Antibody Fv swaps against a DUF952 domain-containing protein

The target is a DUF952 domain-containing protein from Paracholeplasma.

Target sequence: MIIVNMPMALIDEQPLGISLLENNPFIHASTPELFHRVLPKLIDKTDLAIILIDETKLDSVVKYEDKNNNQLFYPHIYGPINRAAIVSIHPFVVKDGQWIPPERIASDFEF

Starting binder, with VH and VL each numbered sequentially: VH: EVKLHQSGAELVNPGASVKISCKAPGYNFTFGSMEWVKQRPGHGLEWIGEILLRSRKTNYNEKFKDKATFTADTSSNTAYMQLSSLTSDDSAVYYCAKNVFQYWGQGTTVTVSS VL: DIELTQSPSSMYASLGERVTITCKASQDIDGDLNWFQQKPGKSPKTLIYHASKLMDGVPSRFSGSGSGQDYSLIISSLEFEDMGIYYCLQWFYLNSTFGGGTKLELK

Modelled complex:
């Protein structure tokens, strides 16, 4: 299970993520274990969606890469996201400076 | 207001071990990481390492890999650090912190008797 | 390991004075830097997260700025309760590192 964030306005793209690929060879993703490092970079952004993806169902290649040479390996999706790989799409909700996880995964961040 | 609660001060003999607890109240304990920090009297802060609370994967500062061991118990929302083979150099205040140092515990003083 | 050099190591300042503390990283850390305040006998308290984000409950006189290798903590108007030691920390790399600290004392 991997996590993609993107503007809510993009969730209806066909194929999904094509706009993100205009300026980058891959779509950035994270994992449940590393997402707490991504959250501070998202808190001030508005109208974001959080997309939960079963990477085993992606048509595009996923590479776990340390692009910054900082010993942190993040999943990178080299191509658009096929709809069959999407587990769920959620609005990114922040209250009092804290992310409010979707009710389905709130208690333990399960996928 | 998130507060981490650590176990009380320890006075121990050289060569012994000590286990420090750090309880994170509230929900989402398994979200993110628990970090551990050493501060000797009159010194700055020194990173010991982290445990990823969902997978229990541990990452240690090389200096401490033979000194510290991290564990966690999700049923009690508590992380632990065990320090082994204690010497006088291990006398310090030890802190836990959560989710890359967003929140800190109150500290646990460990004193290794001479 | 990434080194963080704080400047100054100590300073005296008057009430109401604007105070600037700097933290220089040995490599680019992409804004993954926190600022902490530690008062005597107390645990550290996070003031600034991710270079510029003010933690809830921290007075608005505190601010953070910077990018790349160069970061600053600013106190716009020093108050009595601001005495203590200030630390920076980078978390861009797996092995986090702290700066050496800046002791802030009232004149």
């Amino acid at each position: 299970m991997i996590i993609v964030n993107m503007p809510m306005a993009l969730i209806d793209e066909q194929p999904l993520g094509i706009s993100l690929l205009e300026n980058n060879p891959f779509i950035h993703a994270s994992t449940p274990e590393l997402f707490h490092r991504v959250l501070p970079k998202l808190i001030d952004k508005t109208d974001l969606a959080i997309i939960l993806i079963d990477e085993t169902k992606l048509d595009s290649v996923v590479k776990y890469e340390d692009k910054n040479n900082n010993q942190l390996f993040y999943p990178h999706i080299y191509g658009p996201i096929n709809r069959a790989a999407i587990v769920s799409i959620h609005p990114f909700v922040v209250k009092d400076g804290q992310w409010i996880p979707p009710e389905r995964i709130a208690s333990d961040f399960e996928f | 207001e998130v507060k981490l609660h650590q176990s009380g001060a320890e006075l121990v003999n050289p060569g012994a071990s000590v286990k420090i607890s750090c309880k994170a109240p509230g929900y989402n304990f398994t979200f993110g990481s628990m970090e551990w920090v050493k501060q000797r009297p009159g010194h700055g802060l020194e990173w010991i390492g982290e445990i990823l609370l969902r997978s229990r994967k541990t990452n240690y500062n090389e200096k401490f890999k033979d000194k510290a061991t991290f564990t966690a118990d999700t049923s009690s929302n508590t992380a632990y650090m065990q320090l082994s083979s204690l010497t006088s150099d291990d006398s310090a205040v030890y802190y836990c912190a959560k989710n890359v140092f967003q929140y800190w515990g109150q500290g646990t003083t460990v004193t290794v008797s001479s | 390991d990434i080194e963080l050099t704080q400047s100054p190591s100590s300073m005296y300042a008057s009430l109401g004075e604007r105070v600037t503390i700097t933290c220089k990283a040995s490599q680019d850390i992409d804004g993954d830097l926190n600022w902490f305040q530690q008062k005597p006998g107390k645990s550290p308290k996070t003031l600034i997260y991710h270079a510029s984000k003010l933690m809830d409950g921290v007075p608005s006189r505190f601010s953070g700025s910077g990018s790349g290798q160069d970061y600053s903590l600013i106190i716009s108007s020093l108050e009595f309760e601001d005495m203590g030691i200030y630390y920076c920390l980078q978390w861009f790399y797996l092995n986090s590192t702290f700066g050496g600290g800046t002791k802030l004392e009232l004149k």

All structures and binding verdicts here come from computation, not measurement.

1. Problem: VH E50 (CDR-H2) forms a salt bridge with target R37, while VL L94 (CDR-L3) contacts target N70, Q71 and L72. Is VH E50K/VL L94M a gain, a loss or neutral? Solution: A large predicted loss, with no reliable docked structure. Lysine may repel R37, though either swap could contribute.

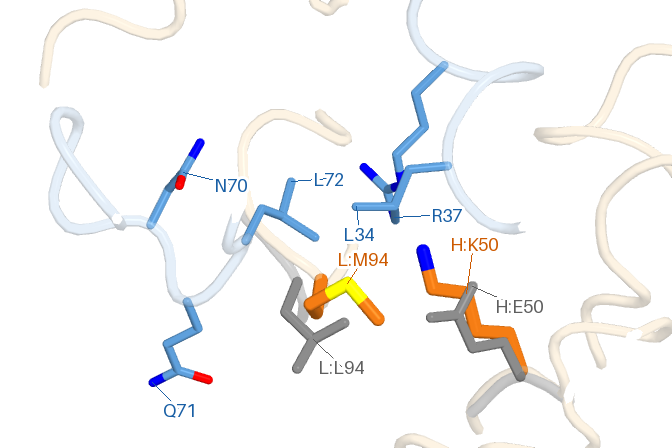
VH E50K/VL L94M laid onto the parent pose near target R37, N70, Q71 and L72, with old side chains gray, new ones orange and target residues blue. Dashes in these pictures mark polar contacts in a single prediction; some don't hold up in repeat predictions, and the text doesn't count them.

2. Problem: VH Y27 (CDR-H1) grazes target P101. In CDR-H2, R54 hydrogen-bonds to the target's D108 and F109 backbone, and S55 to its E33. Does VH Y27L/R54M/S55V strengthen the hold? Solution: No, predicted binding stays about level. The binder shifts, setting L27 against Q98, M54 against F109 and V55 against P32 and F109. New packing may offset the lost hydrogen bonds.

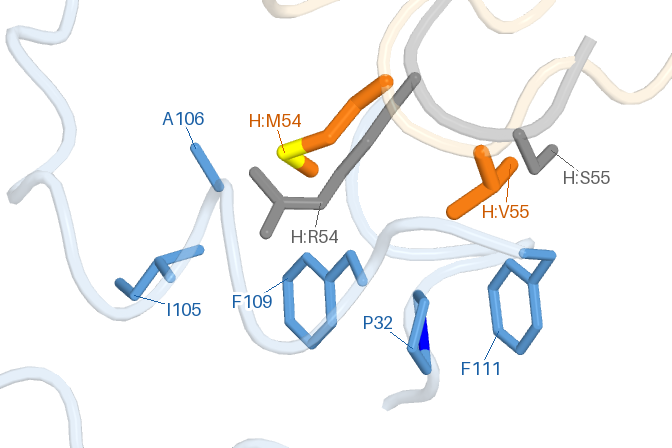
VH R54M/S55V near target P32 and F109, with the old binder laid onto the new pose.

3. Problem: VH R54 and S55 still hydrogen-bond to the target's D108–F109 backbone and E33. What happens with VH R54D/S55K? Solution: Predicted binding deteriorates sharply. K55 lies against E33 and F111, but D54 makes only glancing contact. Aspartate cannot donate arginine's hydrogen bonds and probably suits this acidic patch poorly.

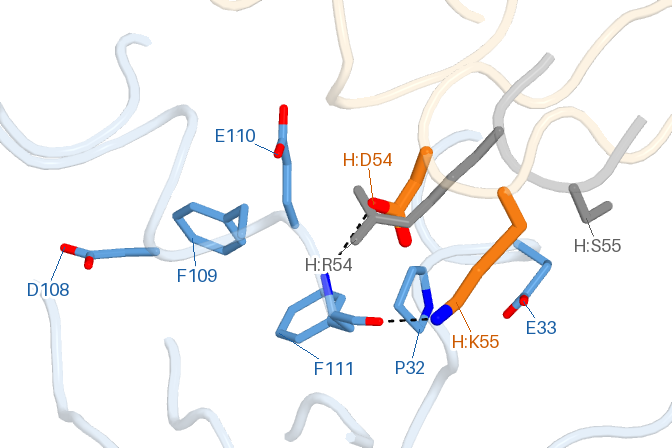
VH R54D/S55K near target E33, D108, F109 and F111.

4. Problem: VL H50 (CDR-L2) rests on target P40 and K41. VL L94 bonds backbone to backbone with target N70 and touches Q71 and L72. How does VL H50F/L94I affect the favourability of binding? Solution: It goes up in the model, and this mutant becomes the parent sequence. F50 lies on K41 and I94 keeps leucine's contacts, while the VH E50 salt bridge disappears. Phenylalanine may suit lysine's hydrocarbon stem, but neither swap is tested alone.

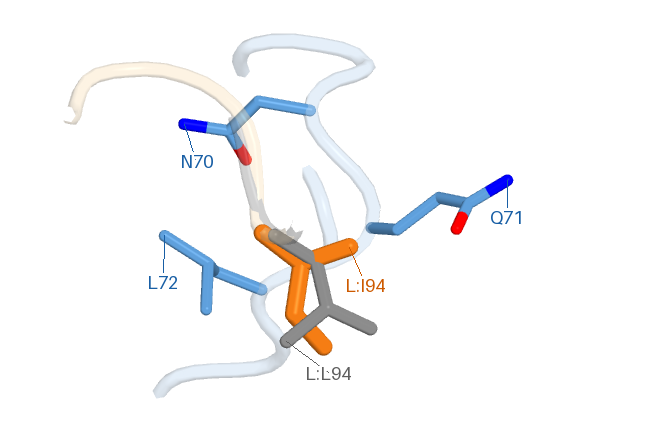
VL L94I beside target N70, Q71 and L72.

5. Problem: VH S33 (CDR-H1) hydrogen-bonds to target H36, and VL D56 (CDR-L2) brushes target D96 and G97. Would you keep VH S33G/VL D56L? Solution: Either way; predicted binding hardly moves, so the parent sequence stays. G33 gives up the hydrogen bond, perhaps compensated by L56 meeting D96 and VH V100 meeting H36.

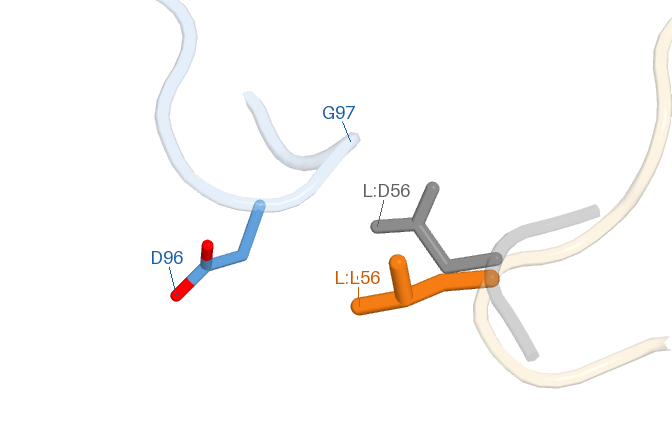
VL D56L near target D96 and G97.

6. Problem: In CDR-L1, VL G31 has no steady contact and D32 pairs with target K41. VL Y93 (CDR-L3) lies on target N70 and Q71, hydrogen-bonding to the latter. Label VL G31E/D32E/Y93H as gain, loss or neutral. Solution: A predicted gain, and the new parent sequence. E32 keeps the salt bridge and adds packing on K41, plausibly through its extra length. H93 retains the packing without the hydrogen bond, and E31 makes no lasting contact.

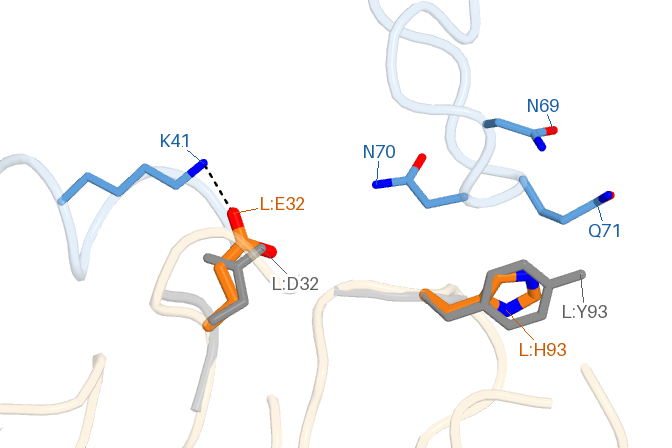
VL D32E/Y93H beside target K41, N70 and Q71.

7. Problem: In CDR-L3, VL W91 covers target R37 and P40, while H93 and I94 line the target's N70–L72 loop. Does VL W91M/H93L/I94W tighten binding? Solution: No, it is predicted to be far weaker, with no trustworthy pose. Removing one large ring and inserting another may spoil the loop's fit.

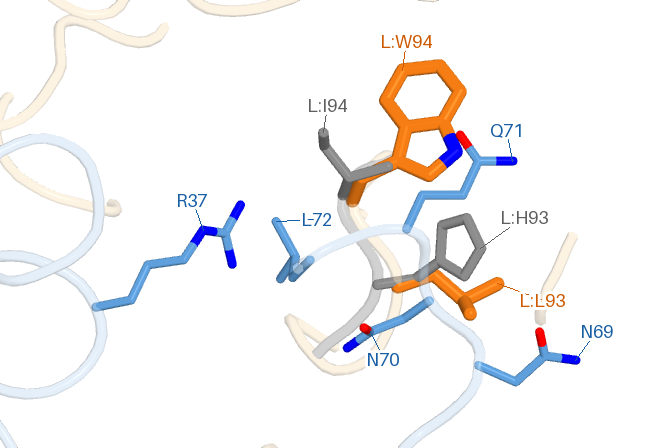
VL H93L/I94W near target R37, N70, Q71 and L72.

8. Problem: VH R54 contacts target P32 and F109, VL F50 covers target P40 and K41, and VL F92 (CDR-L3) touches target N68 and N70. What happens with VH R54H/VL F50W/F92L? Solution: Binding probably deteriorates greatly. H54 still hydrogen-bonds to the target backbone and W50 keeps both partners, but L92 loses N68 and the backbone bond to N70. That thinner contact may account for part of the drop.

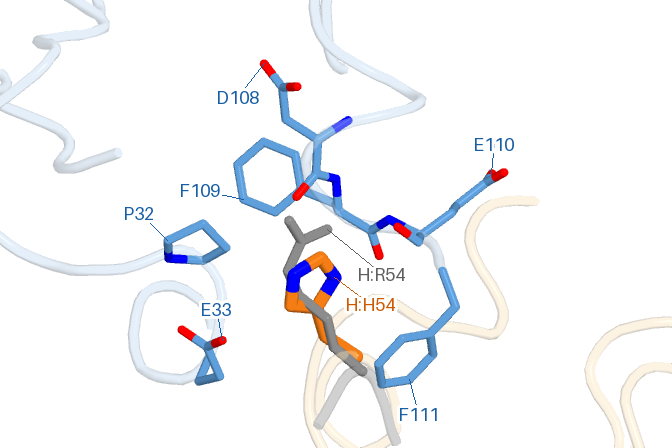
VH R54H near target E33, D108 and F109.

9. Problem: VH N28 (CDR-H1) skims target P101 and E110, and VL F50 sits on target P40 and K41. How does VH N28G/VL F50H affect the favourability of binding? Solution: It falls steeply in the model. H50 keeps both partners, G28 has no steady contact, and VH T30 leaves target E110. These small changes explain little; a more polar ring or a looser CDR-H1 might be responsible.

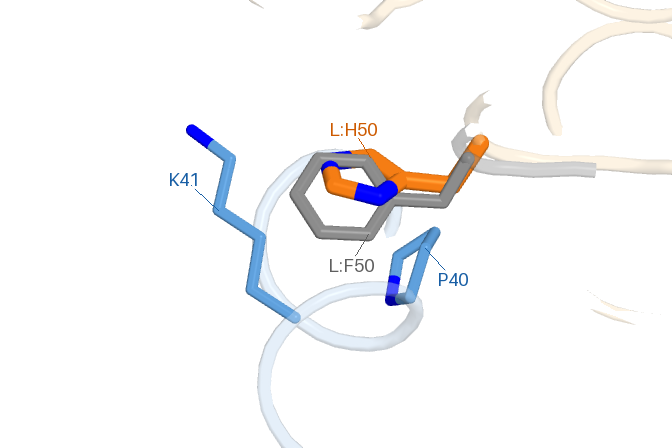
VL F50H beside target P40 and K41.

10. Problem: VL W91 lies across target R37 and P40, and VL I94 touches target Q71 and L72. Would you keep VL W91I/I94M? Solution: Drop it; predicted binding suffers. Both backbone hydrogen bonds survive, but I91 loses tryptophan's packing and M94 loses L72. Side-chain coverage appears to matter here.

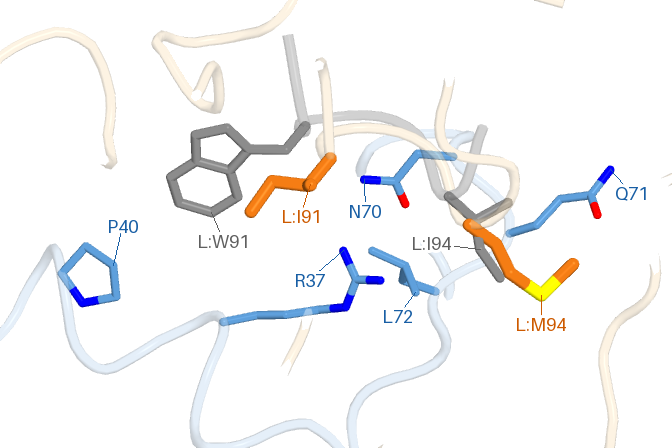
VL W91I/I94M near target R37, P40, Q71 and L72.

11. Problem: VH N99 (CDR-H3) touches target H36. VL K53 (CDR-L2) bonds to target D44 and the P40 backbone, and VL H93 rests on target N70 and Q71. Is VH N99S/VL K53R/H93Q a gain, a loss or neutral? Solution: A predicted loss. S99 leaves H36, R53 retains only the D44 salt bridge, and Q93 only N70. VL I94 also loses its N70 bond, suggesting a loosened CDR-L3.

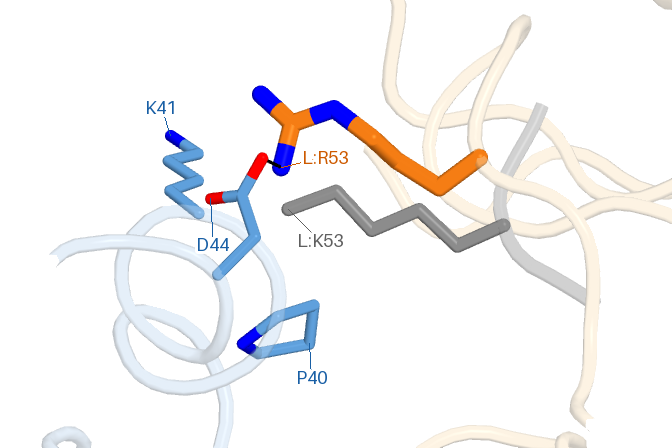
VL K53R near target P40, K41 and D44.

12. Problem: VH N99 meets target H36, and VL H93 meets target N70 and Q71. Does VH N99D/VL H93R strengthen the hold? Solution: No, predicted binding gets much weaker. R93 hydrogen-bonds to Q71, but D99 loses contact and VH F31 leaves target H36 and L39. Disturbed packing on that helix is a plausible cause.

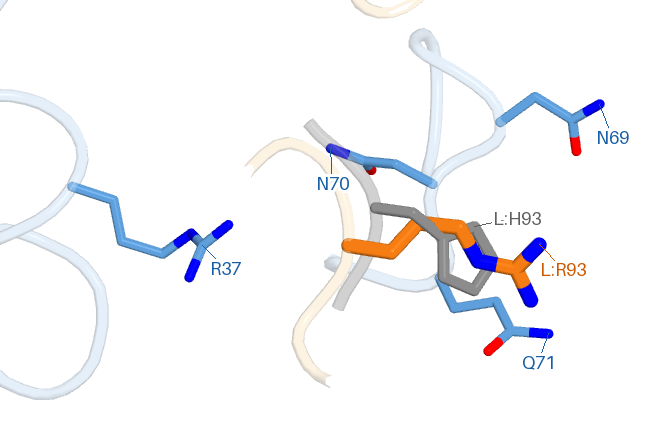
VL H93R near target R37, N70 and Q71.

13. Problem: VH L52 (CDR-H2) rests on target E33, and VL K53 bonds to target P40 and D44. What happens with VH L52I/VL K53T? Solution: Binding probably stays level, and the parent sequence stands. I52 still meets E33, while T53 loses both bonds. The salt bridge may be worth little, as is common near solvent.

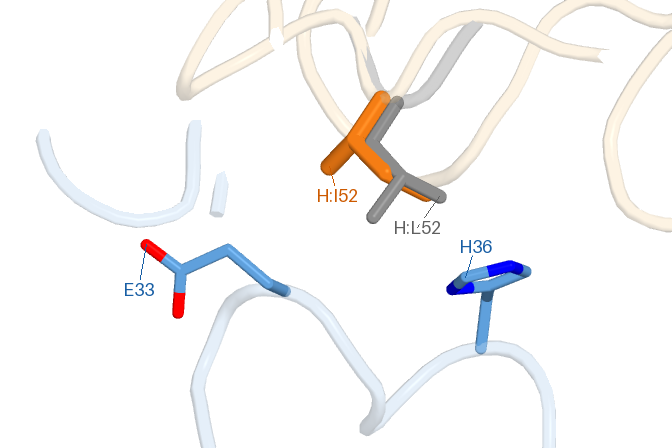
VH L52I near target E33 and H36.

14. Problem: VH V100 (CDR-H3) only grazes target H36 and R37, as VL D56 does target D96 and G97. How does VH V100I/VL D56E affect the favourability of binding? Solution: It rises in the model, making this mutant the parent sequence. I100 now presses on H36, while E56 remains marginal. Isoleucine's extra carbon probably fills a gap, though the swaps are not separated.

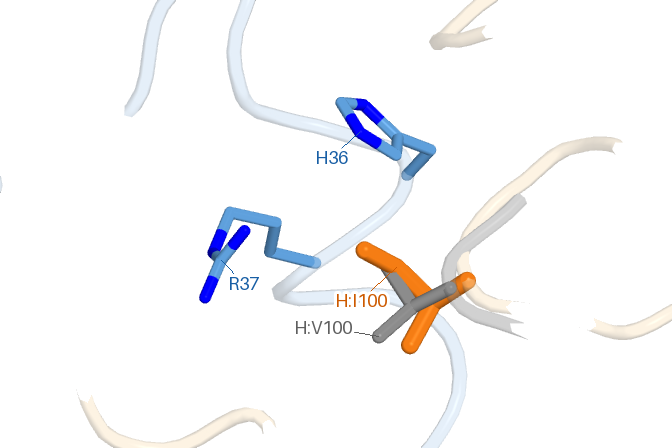
VH V100I beside target H36 and R37.

15. Problem: VH G32 (CDR-H1) brushes target H36, and VL H93 lies on target N70 and Q71. Would you keep VH G32Y/VL H93S? Solution: Drop it; predicted binding weakens. Y32 reaches target L39 and W99, but the binder shifts, VH F31 and S33 lose contacts with H36, and S93 leaves the N70 loop. Tyrosine's bulk may displace its neighbours.

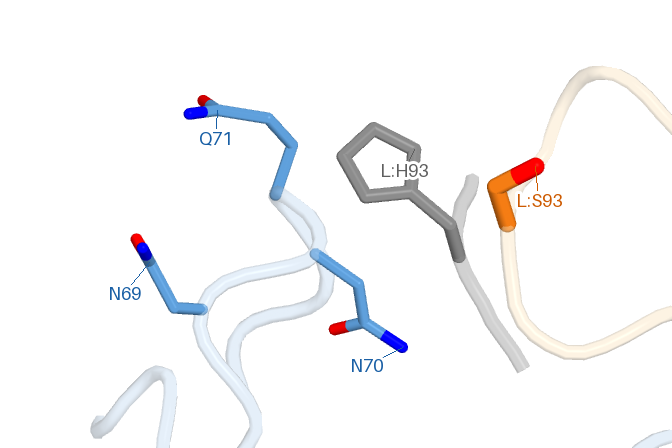
VL H93S near target N69, N70 and Q71.

The best design is mutant 14, carrying VH V100I and VL G31E/D32E/H50F/D56E/Y93H/L94I. It is predicted to bind far better than the start, with a confidently modelled interface.

Final sequence: VH: EVKLHQSGAELVNPGASVKISCKAPGYNFTFGSMEWVKQRPGHGLEWIGEILLRSRKTNYNEKFKDKATFTADTSSNTAYMQLSSLTSDDSAVYYCAKNIFQYWGQGTTVTVSS VL: DIELTQSPSSMYASLGERVTITCKASQDIDEELNWFQQKPGKSPKTLIYFASKLMEGVPSRFSGSGSGQDYSLIISSLEFEDMGIYYCLQWFHINSTFGGGTKLELK

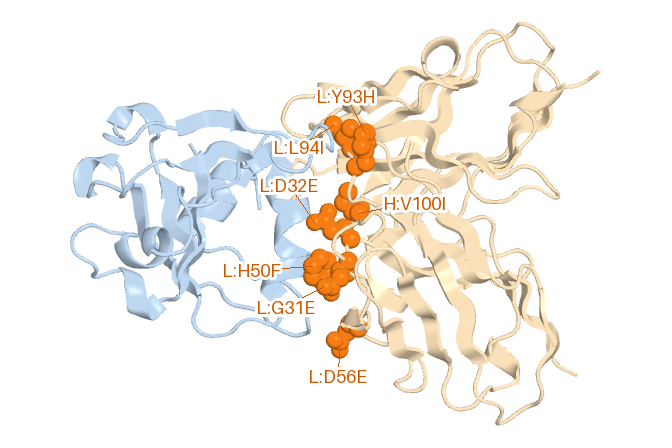
The final complex, with the target pale blue, the binder pale orange and side chains that differ from the start as orange spheres.

What does this target want? The predictions favor hydrophobic cover across its F35–K41 stretch: VH F31 and I100 on H36, VL W91 on R37 and P40, and VL F50 on P40 and K41. They also favor glutamate at VL 32 to pair with K41. Against the target's N68–L72 loop, they favor rings at VL 92 and 93 and isoleucine at VL 94. Near target D108 and F109, VH 54 accommodates arginine or, in a shifted pose, methionine. The side-chain bonds of VH S33 and VL K53 look more expendable.

Since every mutant combines swaps, individual blame is uncertain. Still, the predictions favor avoiding lysine at VH 50, aspartate or histidine at VH 54, bulk at VH 32, and replacement of VL W91 or VH N99.